Biochemist: The target is large ribosomal subunit protein mL49 from Cordycipitaceae: MSCDFYIFWAAPRRAPRSFARPPTPPPAKTAEELQHARGYLVQRTSSVQLPVYRALKSGGTREIILIKKVHGDRRRLVEDIKAGLAVAADKIRINPTTQHIELQGNYLTRTQKWLLDNGF

The starting nanobody, numbered sequentially along its chain, is: QVQLQESGGGLVQAGGSLRLSCAASGNIFRINDAGWYRQAPGKEREFVAGIEDDGSTYYADSVKGRFTISRDNAKNTVYLQMNSLKPEDTAVYYCAVEAFLYGEPLVLYEYWGQGTQVTVSS

The two are predicted to dock like this:
Amino acid sequence: MSCDFYIFWAAPRRAPRSFARPPTPPPAKTAEELQHARGYLVQRTSSVQLPVYRALKSGGTREIILIKKVHGDRRRLVEDIKAGLAVAADKIRINPTTQHIELQGNYLTRTQKWLLDNGF
Amino acid sequence: QVQLQESGGGLVQAGGSLRLSCAASGNIFRINDAGWYRQAPGKEREFVAGIEDDGSTYYADSVKGRFTISRDNAKNTVYLQMNSLKPEDTAVYYCAVEAFLYGEPLVLYEYWGQGTQVTVSS
């Protein structure tokens, strides 16, 4: 028995491409456990996906990795990511308007793995 | 190619209301987060309101209680309801969205509208 996560389109007016993301394992720890142990939470989306994205800024020359849905001690999360991924201090920041964490560079896969490894 | 069309701007007397709309069209699969910014003559562009994919909202202090951001995901449209307008709200208002395009579920593309003028007379 197989679980087909991707939606296949039957002869649509346009030939759409796959829109489904591969399933992500659910969080290994509860939100309460994470906030108690670390003081912060990175909340999954409603589809239980990591809220981590590659963003292309206006002009298209800078790749930014966005971590969204962060609650609690964002500064501690930034410090933990800096240590865990060896990110230079000038390549990670908290956006003061959106409160999202931004990493400058190709950190998408590494950030996803780090979050999973830490129970988020 | 995604295009944002802002509408709903214009001239209104102080204390009045306007509703701005920002409709996204083109190769868009879905809007993720979106927001409104404004720029008055001779000033820097400033954040006004934002809305996340789950409907969570946030506002600049200067507009809290007067402005409401909302979204209609089925129409790929973002709205800004502006009540109790003041002359200092006069500015060009810009819609900005992050969007997923078909075929790229992990990439967010940033788009900006061309702006719509809001003028509040005393």
């Amino acid at each position: 028995m197989s679980c087909d996560f991707y939606i296949f389109w039957a002869a649509p007016r346009r030939a759409p491409r796959s829109f489904a993301r591969p399933p992500t394992p659910p969080p290994a720890k509860t939100a309460e456990e994470l906030q108690h142990a670390r003081g912060y939470l990175v909340q999954r989306t409603s589809s239980v996906q990591l809220p981590v994205y590659r963003a292309l800024k206006s002009g298209g020359t800078r790749e930014i990795i966005l971590i969204k849905k962060v609650h609690g001690d964002r500064r501690r999360l930034v410090e933990d990511i800096k240590a865990g991924l060896a990110v230079a201090a000038d390549k990670i920041r908290i956006n003061p308007t959106t409160q999202h964490i931004e990493l400058q560079g190709n950190y998408l896969t590494r950030t996803q793995k780090w979050l999973l490894d830490n129970g988020f | 190619q995604v295009q944002l069309q802002e509408s709903g701007g214009g001239l209104v007397q102080a204390g009045g209301s306007l509703r701005l709309s920002c409709a996204a069209s083109g190769n868009i699969f879905r809007i993720n987060d979106a927001g409104w910014y404004r720029q008055a003559p001779g000033k820097e562009r400033e954040f006004v309101a934002g809305i996340e994919d789950d409907g969570s909202t946030y506002y600049a202090d200067s507009v809290k209680g007067r402005f409401t951001i909302s979204r209609d995901n089925a129409k790929n449209t973002v709205y800004l309801q502006m009540n109790s307008l003041k002359p200092e709200d006069t500015a060009v208002y810009y819609c900005a969205v992050e969007a997923f395009l078909y075929g790229e579920p992990l990439v967010l593309y940033e788009y900006w509208g061309q702006g719509t003028q809001v003028t509040v007379s005393s």

Structural biologist: All structures and binding effects here are computed rather than measured.

Biochemist: After D54S/F100Y/L108I, does the binder attach better?

Structural biologist: No, it is predicted to attach less well. In the starting binder, D54 forms a salt bridge with target K69, while F100 and L108 rest on target Y53. L108 also makes backbone hydrogen bonds to target R54 and L56. The variant has no reliable pose, so the cause is unclear.

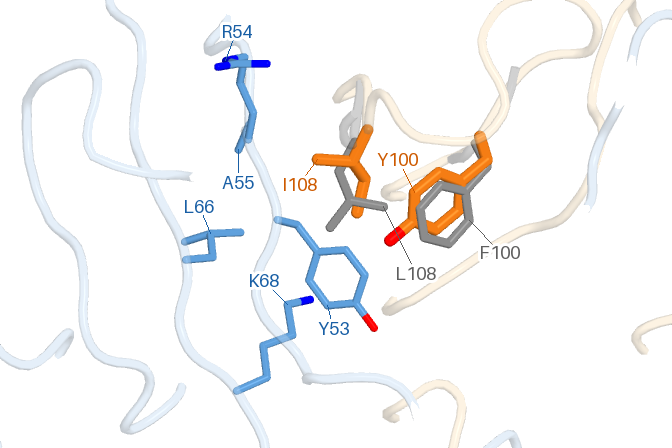
L108I and F100Y overlaid on the earlier pose near target Y53 and A55, with old side chains gray, new ones orange and target residues blue. Throughout, dashed lines are the polar contacts of just the one model drawn; some don't hold up in repeat predictions, and the text doesn't count them.

Biochemist: Is F29E/V107T tolerated without loss of affinity?

Structural biologist: Yes, and predicted affinity improves, making this the incumbent. The pose shifts, with the binder's E29 lying against target F19 as phenylalanine did. Threonine at 107 keeps valine's branched shape and contact with target L56, and adds a hydrogen bond to target R54. That may help, though either mutation could be responsible.

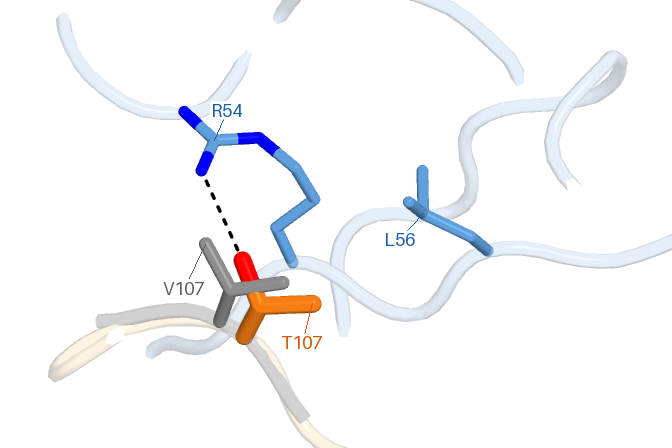
V107T beside target R54 and L56.

Biochemist: Does L106F/L108D impair binding?

Structural biologist: Yes, predicted binding is severely impaired, and no dependable pose emerges. Both binder leucines hydrogen-bond to the backbone of target R54. Leucine 106 also touches target R21 and the target's own L108, while leucine 108 contacts target Y53. Burying aspartate there could be costly, as could the bulkier phenylalanine.

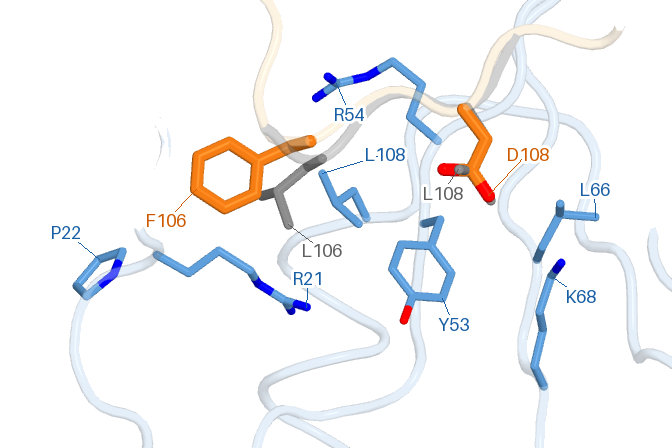
L106F and L108D overlaid on the earlier pose near target R21, Y53 and L108.

Biochemist: What is your verdict on Y58H/E98L/Y102P?

Structural biologist: Favourable; predicted binding rises, and all three carry forward. Binder Y58 had no stable contact, whereas histidine nestles against target T97 and T98, hydrogen-bonding to the T97 backbone. Binder L98 gives up glutamate's salt bridge to target K68 and just grazes target L66. Position 102 still has no lasting partner.

Elsewhere, binder E52 and D53 take up target K68, and E52 hydrogen-bonds to target H100, while bridges to target K69 and K57 disappear. No single mutation can claim the gain.

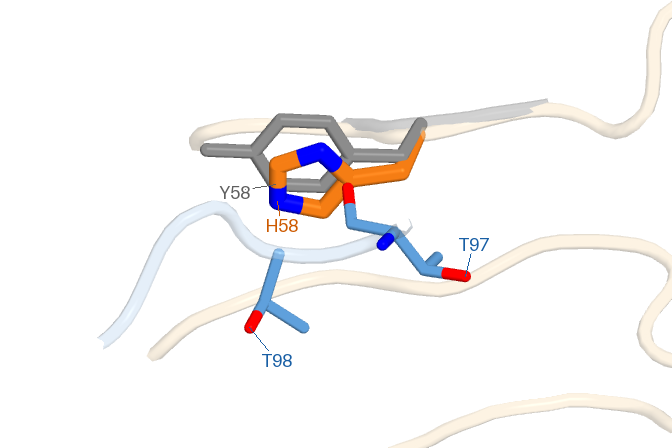
Y58H beside target T97 and T98, with the old binder overlaid on the new pose.

Biochemist: Sort N32H/F100I/P105D: stronger binder, weaker binder or no change?

Structural biologist: Essentially no predicted change, so the incumbent stays. In a shifted pose, binder H32 reaches target Y53 and hydrogen-bonds to target K68, which asparagine only brushed. Binder D105 trades proline's packing on target F19 and R21 for a salt bridge to R21. But binder I100 loses phenylalanine's contacts with target F19 and Y53. Gains and losses may cancel.

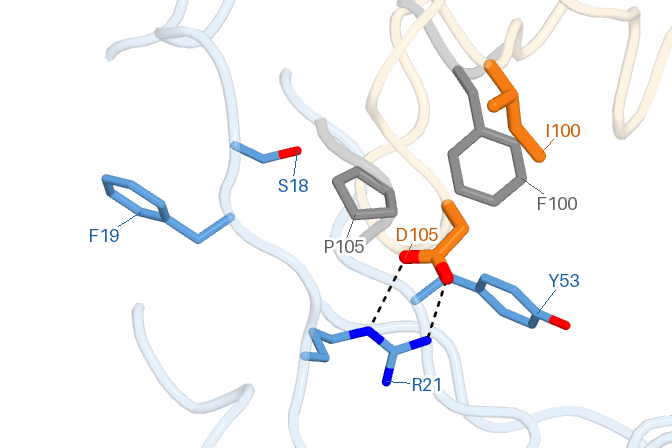
P105D and F100I near target F19, R21 and Y53.

Biochemist: Does the binder attach better with N32F?

Structural biologist: Yes, it is predicted to, and this step becomes the incumbent. Where asparagine scarcely reached target K68, phenylalanine lies against both that lysine and target Y53. An aromatic ring plausibly suits a surface made of another ring and lysine's hydrocarbon stem. Binder L98 also gains contact with target A55.

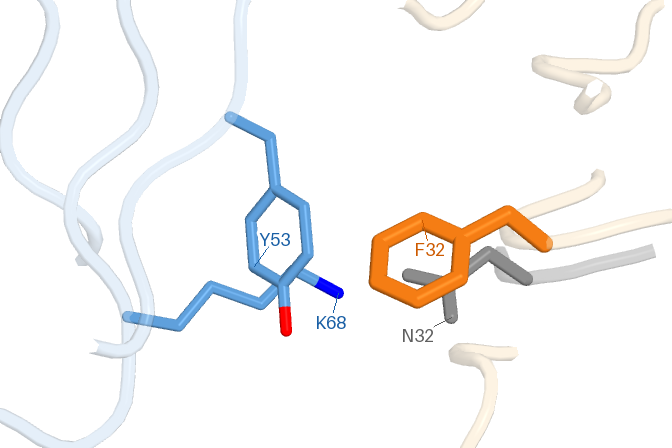
N32F beside target Y53 and K68.

Biochemist: Is D33Y/L108Y tolerated?

Structural biologist: No, predicted affinity falls sharply, and the binder cannot be placed reliably. Losing binder D33 removes a partner for target K68, while tyrosine at 108 may be too large for leucine's place against target Y53 and A55. Their effects cannot be separated.

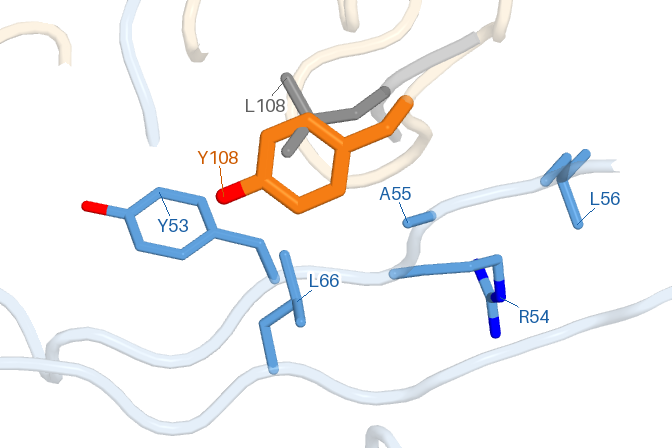
L108Y overlaid on the earlier pose near target Y53, A55 and L56.

Biochemist: Does E29D/F32A/L106N impair binding?

Structural biologist: Yes, heavily, in the prediction. Binder D29 still touches target F19, and N106 keeps leucine's contacts while adding a hydrogen bond to target R21. Alanine at 32, however, loses target Y53 and hardly reaches target K68. The pose shifts, and binder E52 loses its bridge to that lysine. I suspect the missing ring, given the previous gain from N32F.

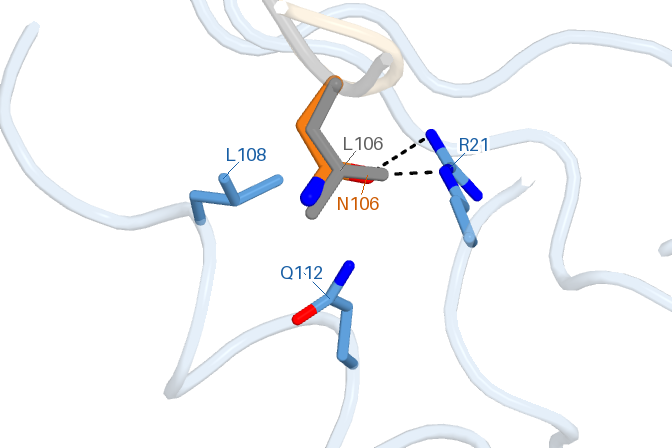
L106N near target R21, L108 and Q112.

Biochemist: How do you judge G103N/L108V/E110G?

Structural biologist: Neutral; predicted binding is flat, and the incumbent stands. Binder N103 meets target R17, where glycine skimmed target S18 and F19. Binder V108 loses target Y53 but keeps A55, and G110 gives up contacts with target K57 and S58. Both retain their backbone hydrogen bonds, which may explain the tolerance.

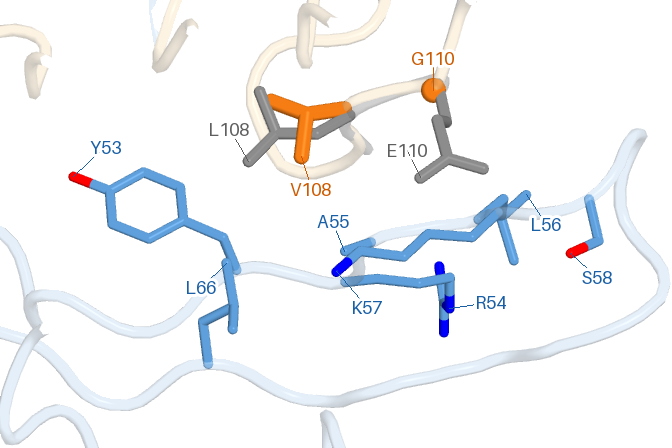
L108V and E110G along target Y53 through S58.

Biochemist: Is L108I stronger, weaker or unchanged?

Structural biologist: About unchanged in predicted binding, so leucine stays. Isoleucine preserves the packing against target Y53 and A55 and both backbone bonds, although binder L98 slips off A55. Either aliphatic shape appears to fit.

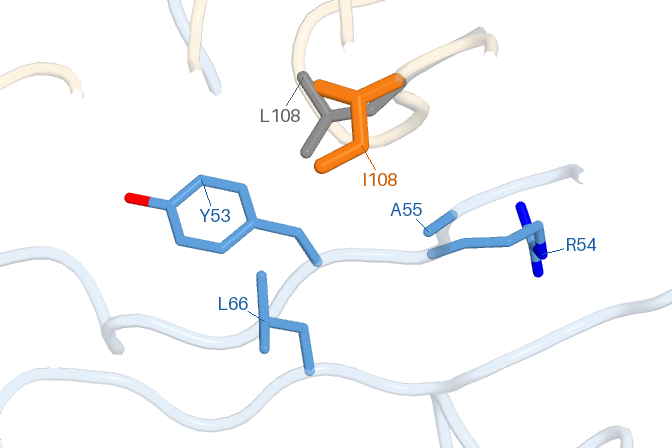
L108I beside target Y53, R54 and A55.

Biochemist: Does E29D/R30D/H58Y make the binder attach better?

Structural biologist: No, predicted attachment weakens. As the pose shifts, binder residue 29 moves from target F19 to R17, and residues 30 and 100 also lose F19. Tyrosine at 58 still covers target T97 and T98 but lacks histidine's hydrogen bond. Any of these losses could contribute.

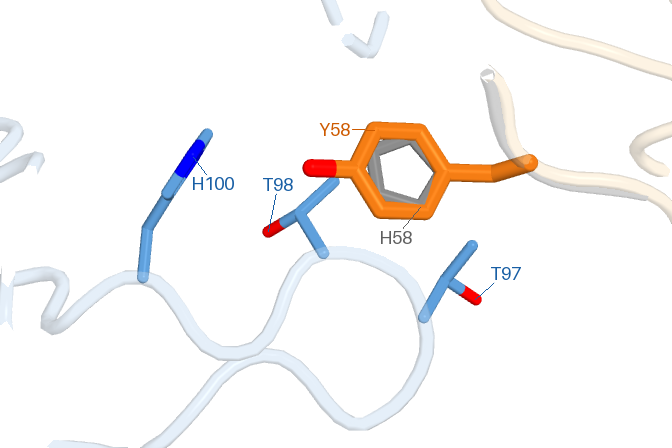
H58Y near target T97 and T98, with the old binder overlaid on the new pose.

Biochemist: Is E29R/F32W tolerated?

Structural biologist: No, much of the predicted affinity is lost. Binder residue 29 again leaves target F19 for R17, now putting two positive charges together. Tryptophan at 32 keeps target Y53 but loses K68, perhaps because its larger ring fits poorly. Neither mutation is isolated.

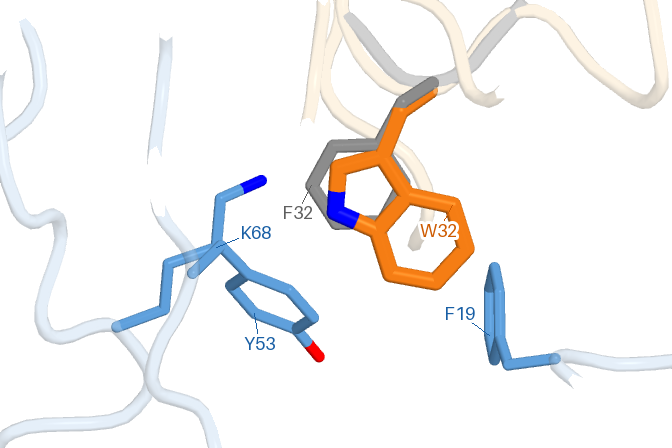
F32W near target F19, Y53 and K68.

Biochemist: Does F32R/L101S impair binding?

Structural biologist: Yes, the predicted loss is large, with no trustworthy pose. Binder L101 only grazed target F19, so I suspect the arginine more: it replaces the ring on target Y53 and could repel target K68.

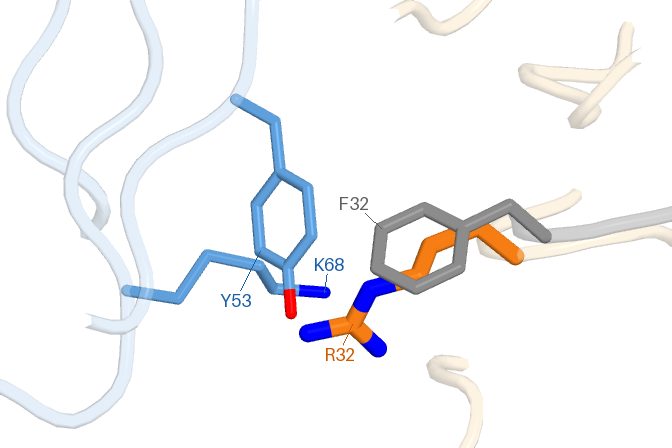
F32R near target Y53 and K68.

Biochemist: And your verdict on L98Q/L101V/L106R?

Structural biologist: Very unfavourable; predicted binding plunges. Binder Q98 leaves target A55 for F8, and V101 has no stable contact. Binder R106 abandons target R21 and L108 for Y53 and the backbone of target L50 and V52. The pose shifts, and binder E29, F100 and P105 all lose target F19. The new hydrogen bonds apparently cannot offset this rearrangement.

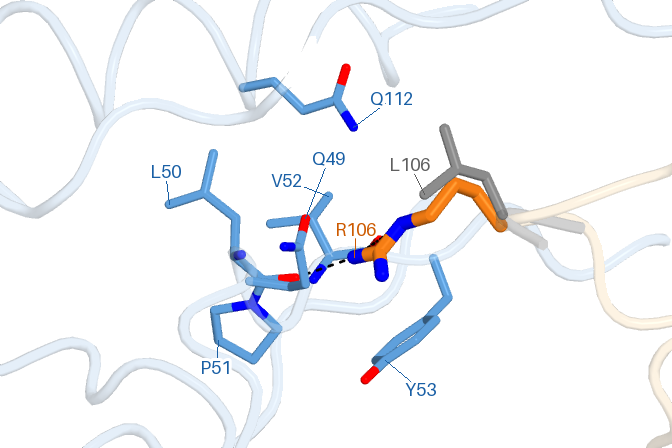
L106R near target L50, V52 and Y53, with the old binder overlaid on the new pose.

Biochemist: Which bin does E110D fall into: stronger, weaker or no change?

Structural biologist: No appreciable change is predicted, so glutamate stays. The shorter aspartate keeps the backbone bond to target L56 and the contact with target K57. It drops the hydrogen bond to the target's S58 backbone, which therefore seems dispensable.

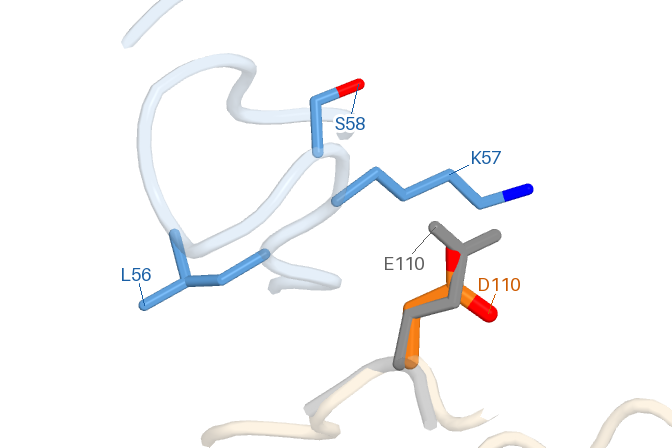
E110D beside target L56, K57 and S58.

Biochemist: Does the binder attach better after T107E?

Structural biologist: No, it is expected to attach less well. Glutamate gains a salt bridge with target R54, and binder D54 regains target K69, but threonine's packing against target L56 disappears. Both valine and threonine make that contact, so it may be worth more than the charge pairs.

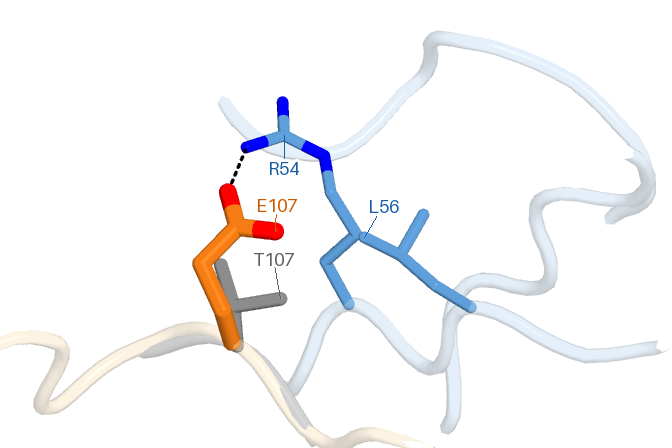
T107E beside target R54 and L56.

Biochemist: Is L98D/P105Y/L106E tolerated?

Structural biologist: Yes, and predicted affinity improves, giving a new incumbent. Binder D98 exchanges packing on target A55 for a salt bridge with target K57, which binder E110 now pairs with too. Binder Y105 leaves target F19 and A20 to lie along R21 and P22, with a backbone hydrogen bond to R21. Binder E106 loses target R21 but keeps the R54 backbone bond and contact with target L108, adding a hydrogen bond to target Q112.

Binder E29 and F100 also release target F19, so that contact seems replaceable. The three mutations share the credit.

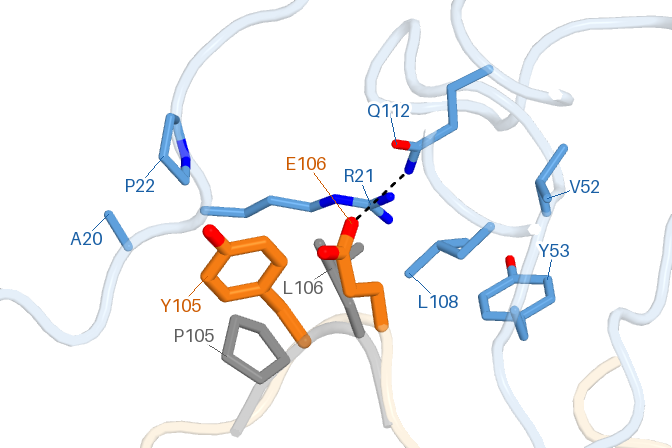
L106E and P105Y near target R21, P22, L108 and Q112.

Biochemist: Which design is best overall?

Structural biologist: That one, predicted to bind far better than the start, with a confidently modelled interface. It carries F29E/N32F/Y58H/E98D/Y102P/P105Y/L106E/V107T: QVQLQESGGGLVQAGGSLRLSCAASGNIERIFDAGWYRQAPGKEREFVAGIEDDGSTHYADSVKGRFTISRDNAKNTVYLQMNSLKPEDTAVYYCAVDAFLPGEYETLYEYWGQGTQVTVSS

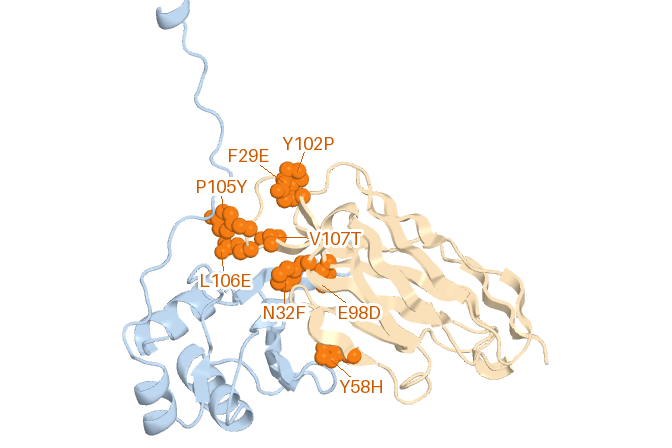
The final complex, with the target pale blue, the binder pale orange and side chains that differ from the start as orange spheres.

Biochemist: What does this target want from a binder?

Structural biologist: The predictions favor a CDR3 whose backbone, at 106, 108 and 110, pairs with the target strand at R54 and L56. Binder 107 suits a compact side chain that touches target L56, alongside binder Y109. Position 108 suits an aliphatic residue, while 110 is forgiving.

They also favor phenylalanine at binder 32, joining F100 on target Y53, with acids at 33, 52 and 53 around target K68. Histidine at binder 58 against target T97, aspartate at 98 facing K57, tyrosine at 105 along R21 and glutamate at 106 reaching Q112 complete the interface, though each arrived with other mutations.

Avoid glutamate at binder 107, where an added salt bridge comes with weaker predicted binding. On less certain evidence from combined mutations, also avoid alanine, tryptophan or arginine at 32, aspartate or tyrosine at 108, and arginine or phenylalanine at 106.